Nanobody variants against a bacterial ABM domain-containing protein

Target sequence: MFVAVYWWRVHPGKEDQFRAAWRRGTELITRIYGSLGSRLHRAADGRFVGIAEWPDEETWQHAMDAKMAYDEPETRAAFVDAIADAPHDPLLTLTVTDDLLLRTLDVADEDLGRM

Starting nanobody (VHH) sequence: EVQLVESGGGVVQPGGSLRLSCAASGFTHDYGMMYWYRQAAGIERELIASITFHGGTEYVDSVKGRFTISRDNSENTMYLQMNSLRAEDTGLYYCARESDDAVSWLFLRREDELYWGQGTLVTVSS

Computed backbone of the complex, before any changes:
């Protein structure tokens, strides 16, 4: 399992707009490129952090080579309008070596289906 | 046949005003983020203002309070209102816009992912 970590700073008052666009974009990326889903977090320093899981690095790299593009420019417009700062590359890329999580189902993981 | 056509440049006295326009055409959609850059002689081109489809704006500190970026989405036109002009504002002003290709929705666009206009010259001279 391969993990990619991303961060964003969001304009005050645009958090709901950001999260809605993030959810829609994540749904599209999962469906188009075959990710295993993502979880959105609020960091202590105020950033939003997304942690995405992928079957393997090759699957993730294929999506990155396609620039994770999807044909919904209005969703991108709402997303970038909410962002005050973000990098051009992921914060981290990780390979899972040992998985000892005691499960709690991710309640933010709406039934996106991996189709 | 993507086009960005700047206009409104000219010669103005210090303390004067100019309004630049950038007409966009040939894009497949109107949602792209748009930018003003400027380039003084012998200096690298610098970003001075940006605007989203929804009207969210950012400015570099040197123009805050003096310049106002705006856009008219129905006319696919962006504007830069330049007030209290100074000699150091002299330069070639470029319009830029996100490419139609979605370069990773997770990130902001890099400069090599923009379409560029030809530029319009602004000269502030006493």
């Amino acid at each position: 399992m391969f993990v990619a970590v991303y961060w964003w700073r969001v304009h005050p008052g645009k958090e709901d707009q950001f999260r809605a666009a993030w959810r829609r974009g994540t749904e599209l990326i999962t469906r188009i490129y075959g990710s295993l889903g993502s979880r959105l977090h609020r960091a202590a320093d105020g950033r939003f952090v997304g942690i995405a899981e992928w079957p393997d690095e090759e699957t993730w790299q294929h999506a990155m080579d396609a620039k994770m593009a999807y044909d919904e420019p209005e969703t991108r417009a709402a997303f970038v309008d909410a962002i005050a700062d973000a990098p051009h590359d992921p914060l981290l890329t990780l390979t899972v070596t040992d998985d000892l999580l005691l499960r709690t189902l991710d309640v933010a993981d709406e039934d996106l289906g991996r189709m | 046949e993507v086009q960005l056509v700047e206009s409104g440049g000219g010669v103005v006295q210090p303390g004067g005003s100019l309004r630049l326009s950038c007409a966009a055409s040939g894009f497949t959609h109107d949602y792209g983020m748009m930018y003003w850059y400027r380039q003084a002689a012998g200096i690298e081109r610098e970003l001075i203002a940006s605007i989203t489809f929804h009207g969210g704006t950012e400015y570099v500190d040197s123009v805050k309070g003096r310049f106002t970026i705006s856009r008219d989405n129905s006319e696919n036109t962006m504007y830069l209102q330049m007030n209290s002009l100074r000699a150091e504002d002299t330069g070639l002003y470029y319009c830029a816009r996100e490419s139609d290709d979605a370069v990773s929705w997770l990130f902001l666009r890099r400069e090599d992912e923009l379409y560029w206009g030809q530029g319009t010259l602004v000269t502030v001279s006493s």

The site on the ABM domain-containing protein combined a largely hydrophobic pocket, lined by target Y6, W8, W22, I29, M68 and F79, with a helix running from target P73 to D81. In the starting design, the binder's CDR3 occupied the pocket and reached the surrounding loops, while CDR1 and CDR2 lay along the helix. Numbering is sequential along each chain and follows no antibody scheme, and all mutations were in the binder. Every structure and outcome was computed, and none was confirmed by experiment.

Step 1 combined S to I at position 104 with W to V at position 105. Binder S104 had made backbone hydrogen bonds with target K67 and R76, and W105 had rested against target W22, G25, I29, Y70 and F79. Predicted affinity decreased sharply, and the start remained the running best. No reliable pose emerged; lost aromatic burial or a disturbed loop backbone could have been responsible.

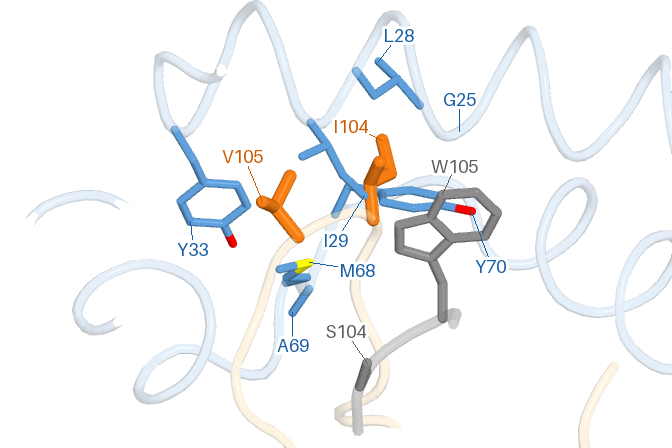
S to I at position 104 and W to V at position 105, overlaid on the earlier pose near target I29, M68 and Y70, with old side chains gray, new ones orange and target residues blue. These views use one predicted model apiece and draw its polar contacts as dashes; the text counts only contacts that most of the models share.

Step 2 changed L to F at position 108, whose backbone had hydrogen-bonded to target H88. Predicted binding was about the same, and leucine was retained. The ring reached target I83 and the bond persisted, but binder F107 lost its backbone bond to target R76, perhaps offsetting the added packing.

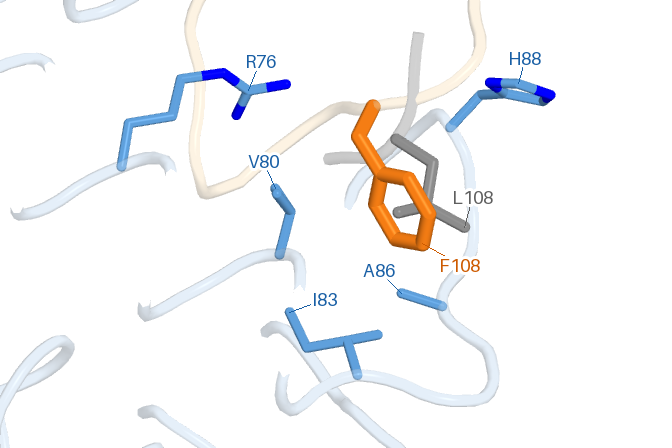
L to F at position 108, with target R76, I83 and H88.

Step 3 introduced G to T at position 56, where glycine had offered a backbone hydrogen bond to target D81. The variant was predicted to bind more tightly and became the running best. Threonine lay against target H11 and hydrogen-bonded to target K14 and D81, suggesting that a small hydroxyl-bearing side chain suited this polar patch.

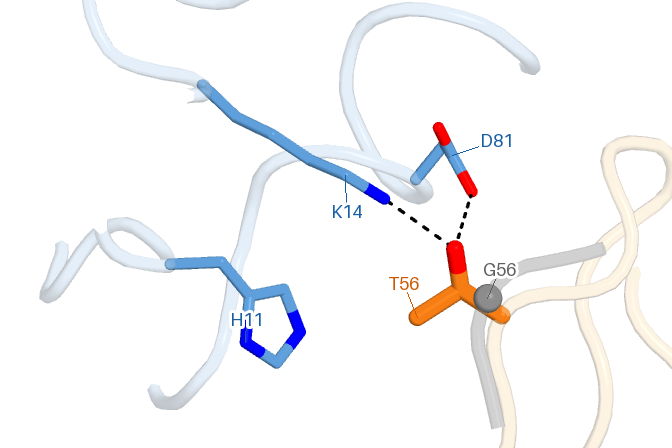
G to T at position 56, with target H11, K14 and D81.

In step 4, T to N at position 52 replaced a residue that had touched and hydrogen-bonded to target D81. The predicted effect was strongly negative, and the mutation was dropped. The complex could not be modelled with confidence. Although also polar, asparagine may have been unable to reproduce the geometry of the threonine hydroxyl.

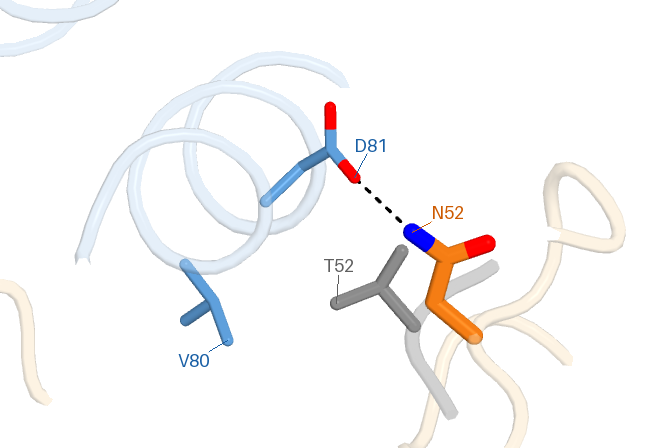
T to N at position 52, with target V80 and D81.

Step 5 paired T to Y at position 56 with W to L at position 105. The threonine had engaged target H11, K14 and D81, and the tryptophan a broad surface including target W22, I29, M68 and F79. The pair was predicted to bind far more weakly and was discarded. Its placement was uncertain, and either crowding of the polar patch or poorer hydrophobic coverage might explain the loss.

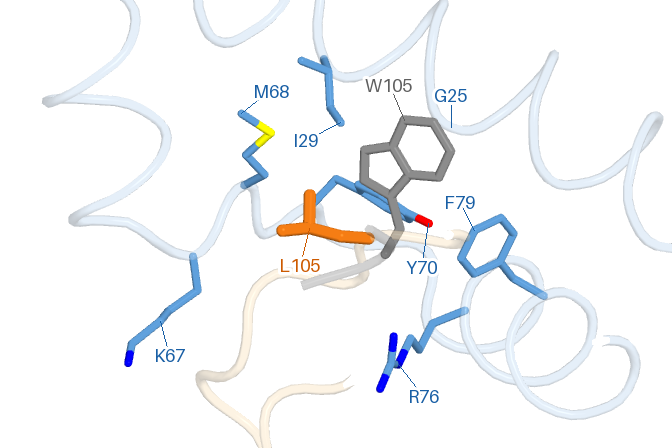
W to L at position 105, overlaid on the earlier pose near target I29, M68, Y70 and F79.

Step 6 changed H to N at position 54, which had lain against target A77, A78 and D81. Predicted affinity hardly moved, so histidine stayed. Asparagine touched only target D81, implying that the alanine contacts contributed little.

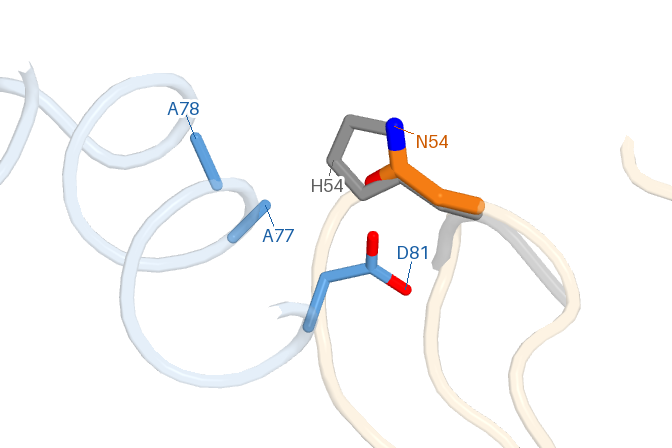
H to N at position 54, with target A77, A78 and D81.

Step 7 substituted T to Y at position 52, a hydrogen-bond partner of target D81. This was predicted to diminish binding greatly and was not kept. No dependable pose was obtained; the rigid ring probably fitted poorly where threonine had sat close to the helix.

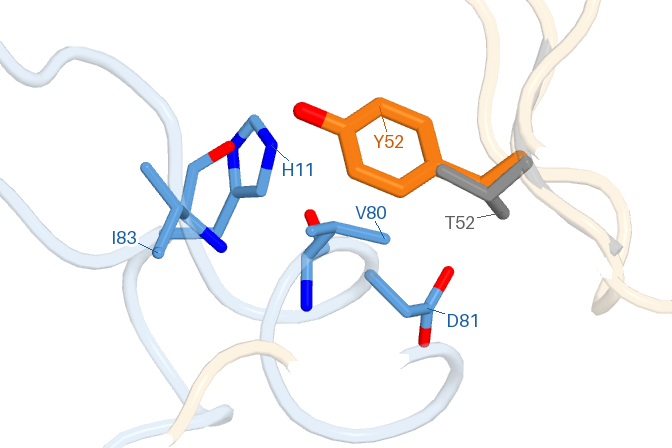
T to Y at position 52, overlaid on the earlier pose near target H11, V80, D81 and I83.

In step 8, H to T at position 29 altered a CDR1 residue that had leaned on target P73. Predicted affinity decreased steeply, leaving the running best in place. The binder had no well-defined placement. Flat rings often pair well with proline, but this small contact alone did not explain so large an effect.

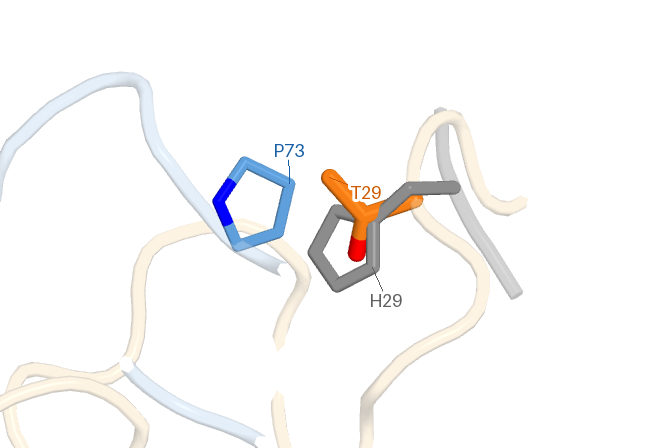
H to T at position 29, overlaid on the earlier pose near target P73.

Step 9 changed A to G at position 102, which in the running best had only grazed target K67. The predicted effect was positive, and glycine was carried forward alongside binder T56. It merely brushed target K67 and A69, so contacts did not account for the gain. Greater backbone freedom may have helped CDR3 settle.

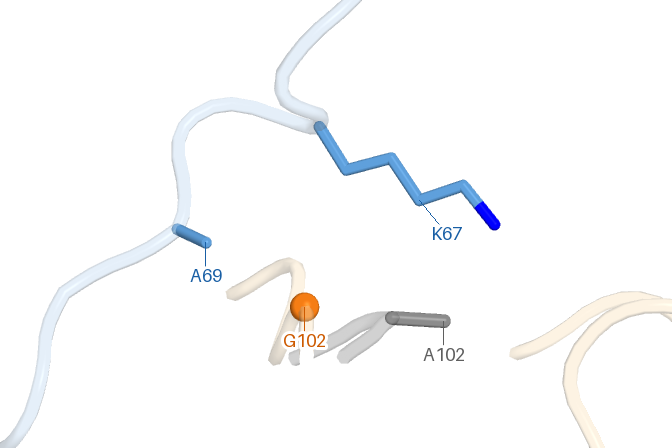
A to G at position 102, with target K67 and A69.

Step 10 introduced V to T at position 103, which had rested against target R76. Binding was predicted to be similar, and valine was retained. Threonine kept that contact, probably because the two share a branched shape. Binder W105 gained a backbone hydrogen bond to target R76 without evident benefit.

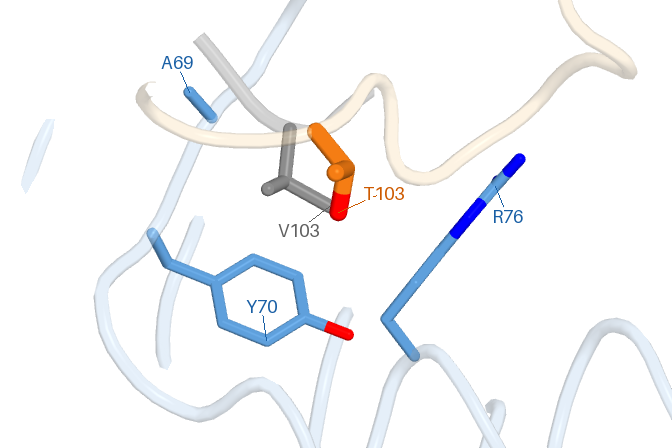
V to T at position 103, with target A69, Y70 and R76.

Step 11 combined T to H at position 56 with F to S at position 107. The threonine had contacted target H11, K14 and D81; the phenylalanine had met target Y6, M64, H88, D89 and P90, with a backbone bond to target R76. The variant was predicted to bind much more weakly and was set aside. It gave no trustworthy pose. Removing the well-packed ring was a plausible cause, though neither mutation was tested alone.

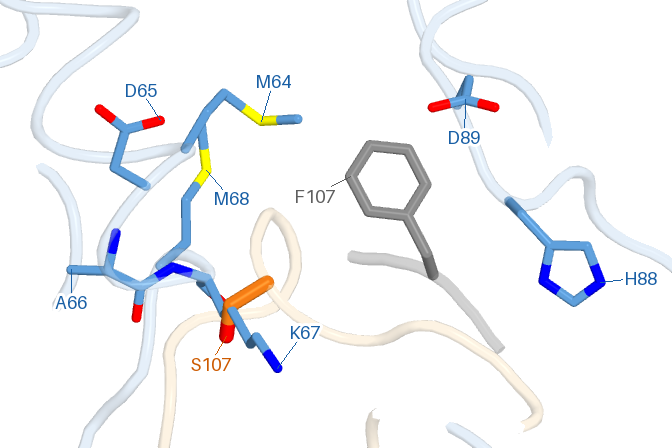
F to S at position 107, overlaid on the earlier pose near target M64, H88 and D89.

Step 12 joined L to W at position 106 with R to S at position 109. The leucine had touched target Y6, W8, I29 and M68, and the arginine had sat near the like-charged target R76. Predicted affinity increased, and both mutations entered the running best. Binder W106 kept the backbone bond to target W8 and gave up target M68 while reaching W22, G25 and F79; binder S109 only skimmed target R76 and H88. Nearby, binder W105 gained backbone bonds to target K67 and R76. Fuller pocket packing, relief of charge repulsion or both may have helped.

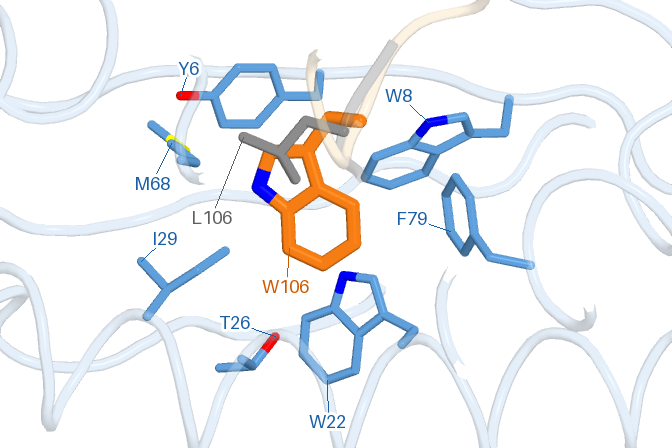
L to W at position 106, with target Y6, W8, W22, I29 and F79.

Step 13 paired Y to K at position 31 with L to E at position 108. The tyrosine had covered target P73, E74 and A77, while the leucine had touched target I83 and bonded through its backbone to target H88. The predicted effect was severely negative, and neither was kept. No convincing complex formed in the model, possibly because charge was unwelcome at one or both packing sites.

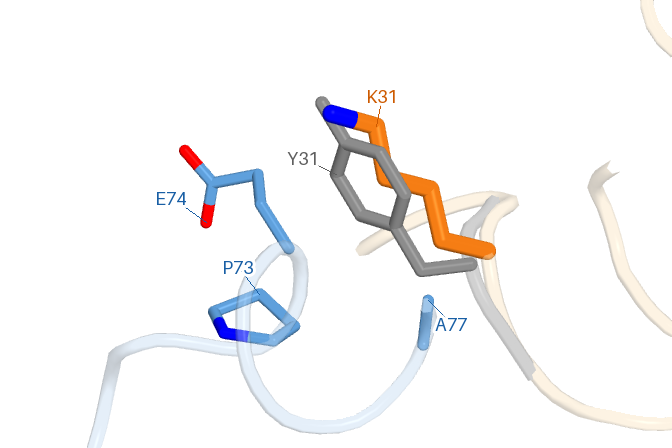
Y to K at position 31, overlaid on the earlier pose near target P73, E74 and A77.

In step 14, T to R at position 52 accompanied W to F at position 106. The threonine had bonded to target D81, and the tryptophan had spanned the pocket. Together the mutations were predicted to diminish binding, and the running best stood. Arginine traded the bond to target D81 for bonds to the backbone of target V80 and I83, while phenylalanine touched target M68 but lost W22, G25 and F79. Losing the aspartate bond may have mattered, but the two effects were not separated.

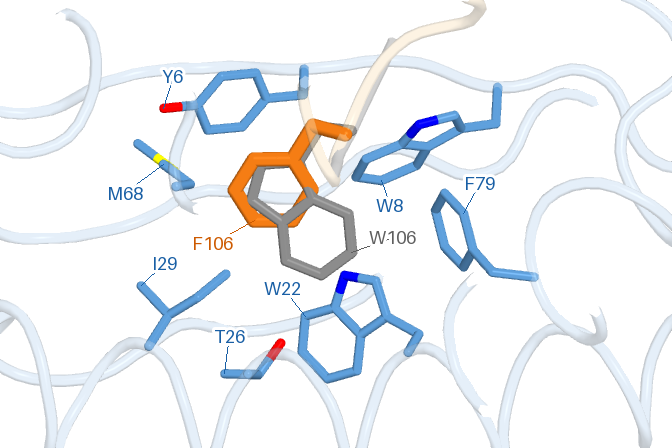
W to F at position 106, with target Y6, W8, W22, M68 and F79.

Step 15 changed Y to F at position 31, which had lain over target P73, E74 and A77. The predicted effect was neutral, so tyrosine remained. Phenylalanine preserved these contacts, suggesting that the hydroxyl was dispensable.

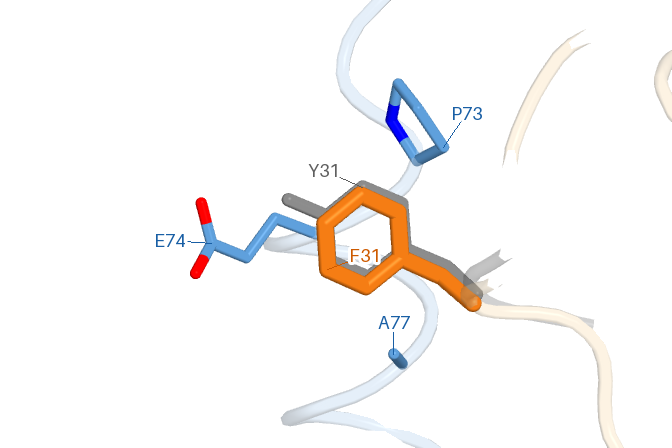
Y to F at position 31, with target P73, E74 and A77.

Step 16 introduced E to Y at position 98, the salt-bridge partner of target R76. A large decrease in predicted affinity followed, and glutamate was kept. The pose became unreliable, probably because a bulky neutral ring could not balance the arginine's charge.

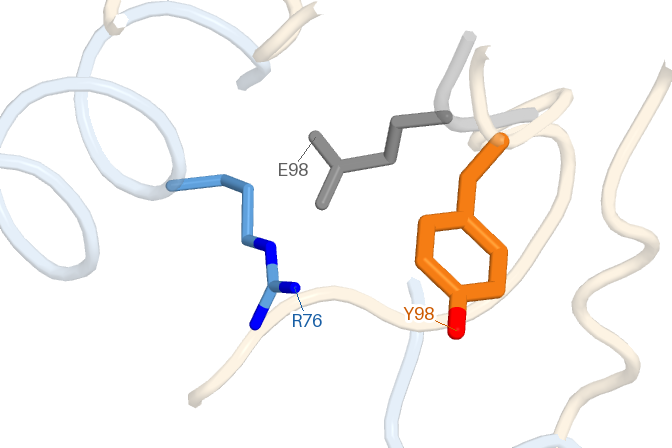
E to Y at position 98, overlaid on the earlier pose near target R76.

Step 17 combined H to Y at position 54 with W to P at position 106. The histidine had touched target A77, A78 and D81, and the tryptophan target Y6, W8, W22, G25, I29 and F79. Predicted affinity was essentially unchanged, and the pair was not adopted. Tyrosine kept the histidine's contacts, whereas proline retained only target Y6 and W8, including the backbone bond to W8. Binder W105 picked up target W22 and binder L108 reached target V80, so neighbors or the new tyrosine may have compensated for the smaller side chain.

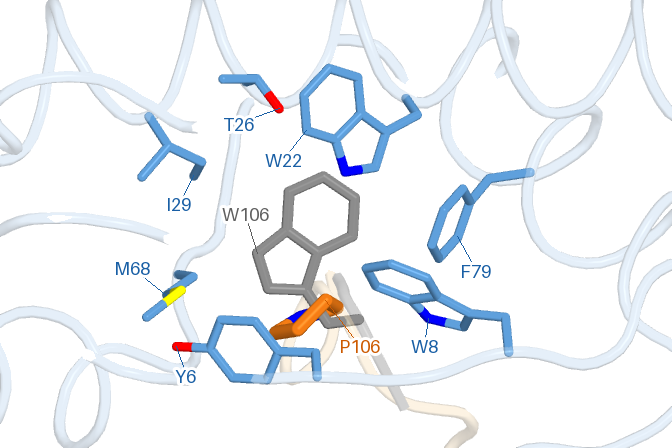
W to P at position 106, with target Y6, W8, W22 and F79.

The best design overall came from step 12 and was predicted to bind far more tightly than the start. It carried G to T at position 56, A to G at position 102, L to W at position 106 and R to S at position 109.

Final sequence: EVQLVESGGGVVQPGGSLRLSCAASGFTHDYGMMYWYRQAAGIERELIASITFHGTTEYVDSVKGRFTISRDNSENTMYLQMNSLRAEDTGLYYCARESDDGVSWWFLSREDELYWGQGTLVTVSS

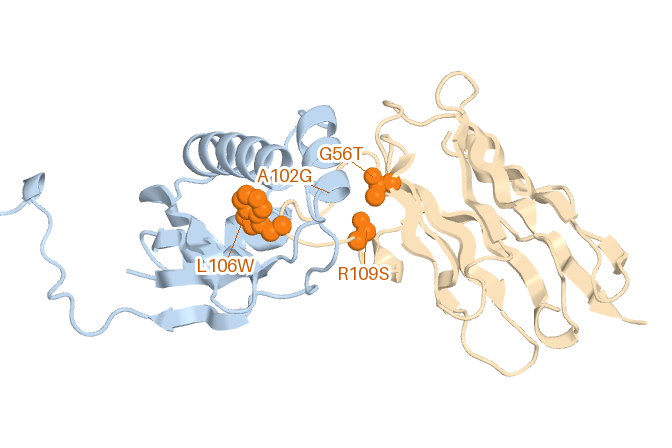
The final complex, with the target pale blue, the binder pale orange and side chains that differ from the start as orange spheres.

Against this target, the predictions favored a hydrophobic CDR3 segment, binder W105, W106, F107 and L108, covering the pocket and its rim while making backbone hydrogen bonds. Position 106 allowed some latitude: tryptophan did well alongside S109, yet proline matched it when paired with Y54. Around this core, the favored binder residues were threonines at 52 and 56 for target D81 and its neighbors, glutamate at 98 for target R76, histidine at 29 and an aromatic ring at 31 over target P73, and glycine at 102. Positions 54, 103 and 108 tolerated conservative changes. The predictions argued against replacing binder H29, T52 or E98 and, on the weaker evidence of paired mutations, against shrinking W105 or F107, enlarging S104 or T56, placing charge at 31 or 108, or leaving a positive residue at 109 near target R76.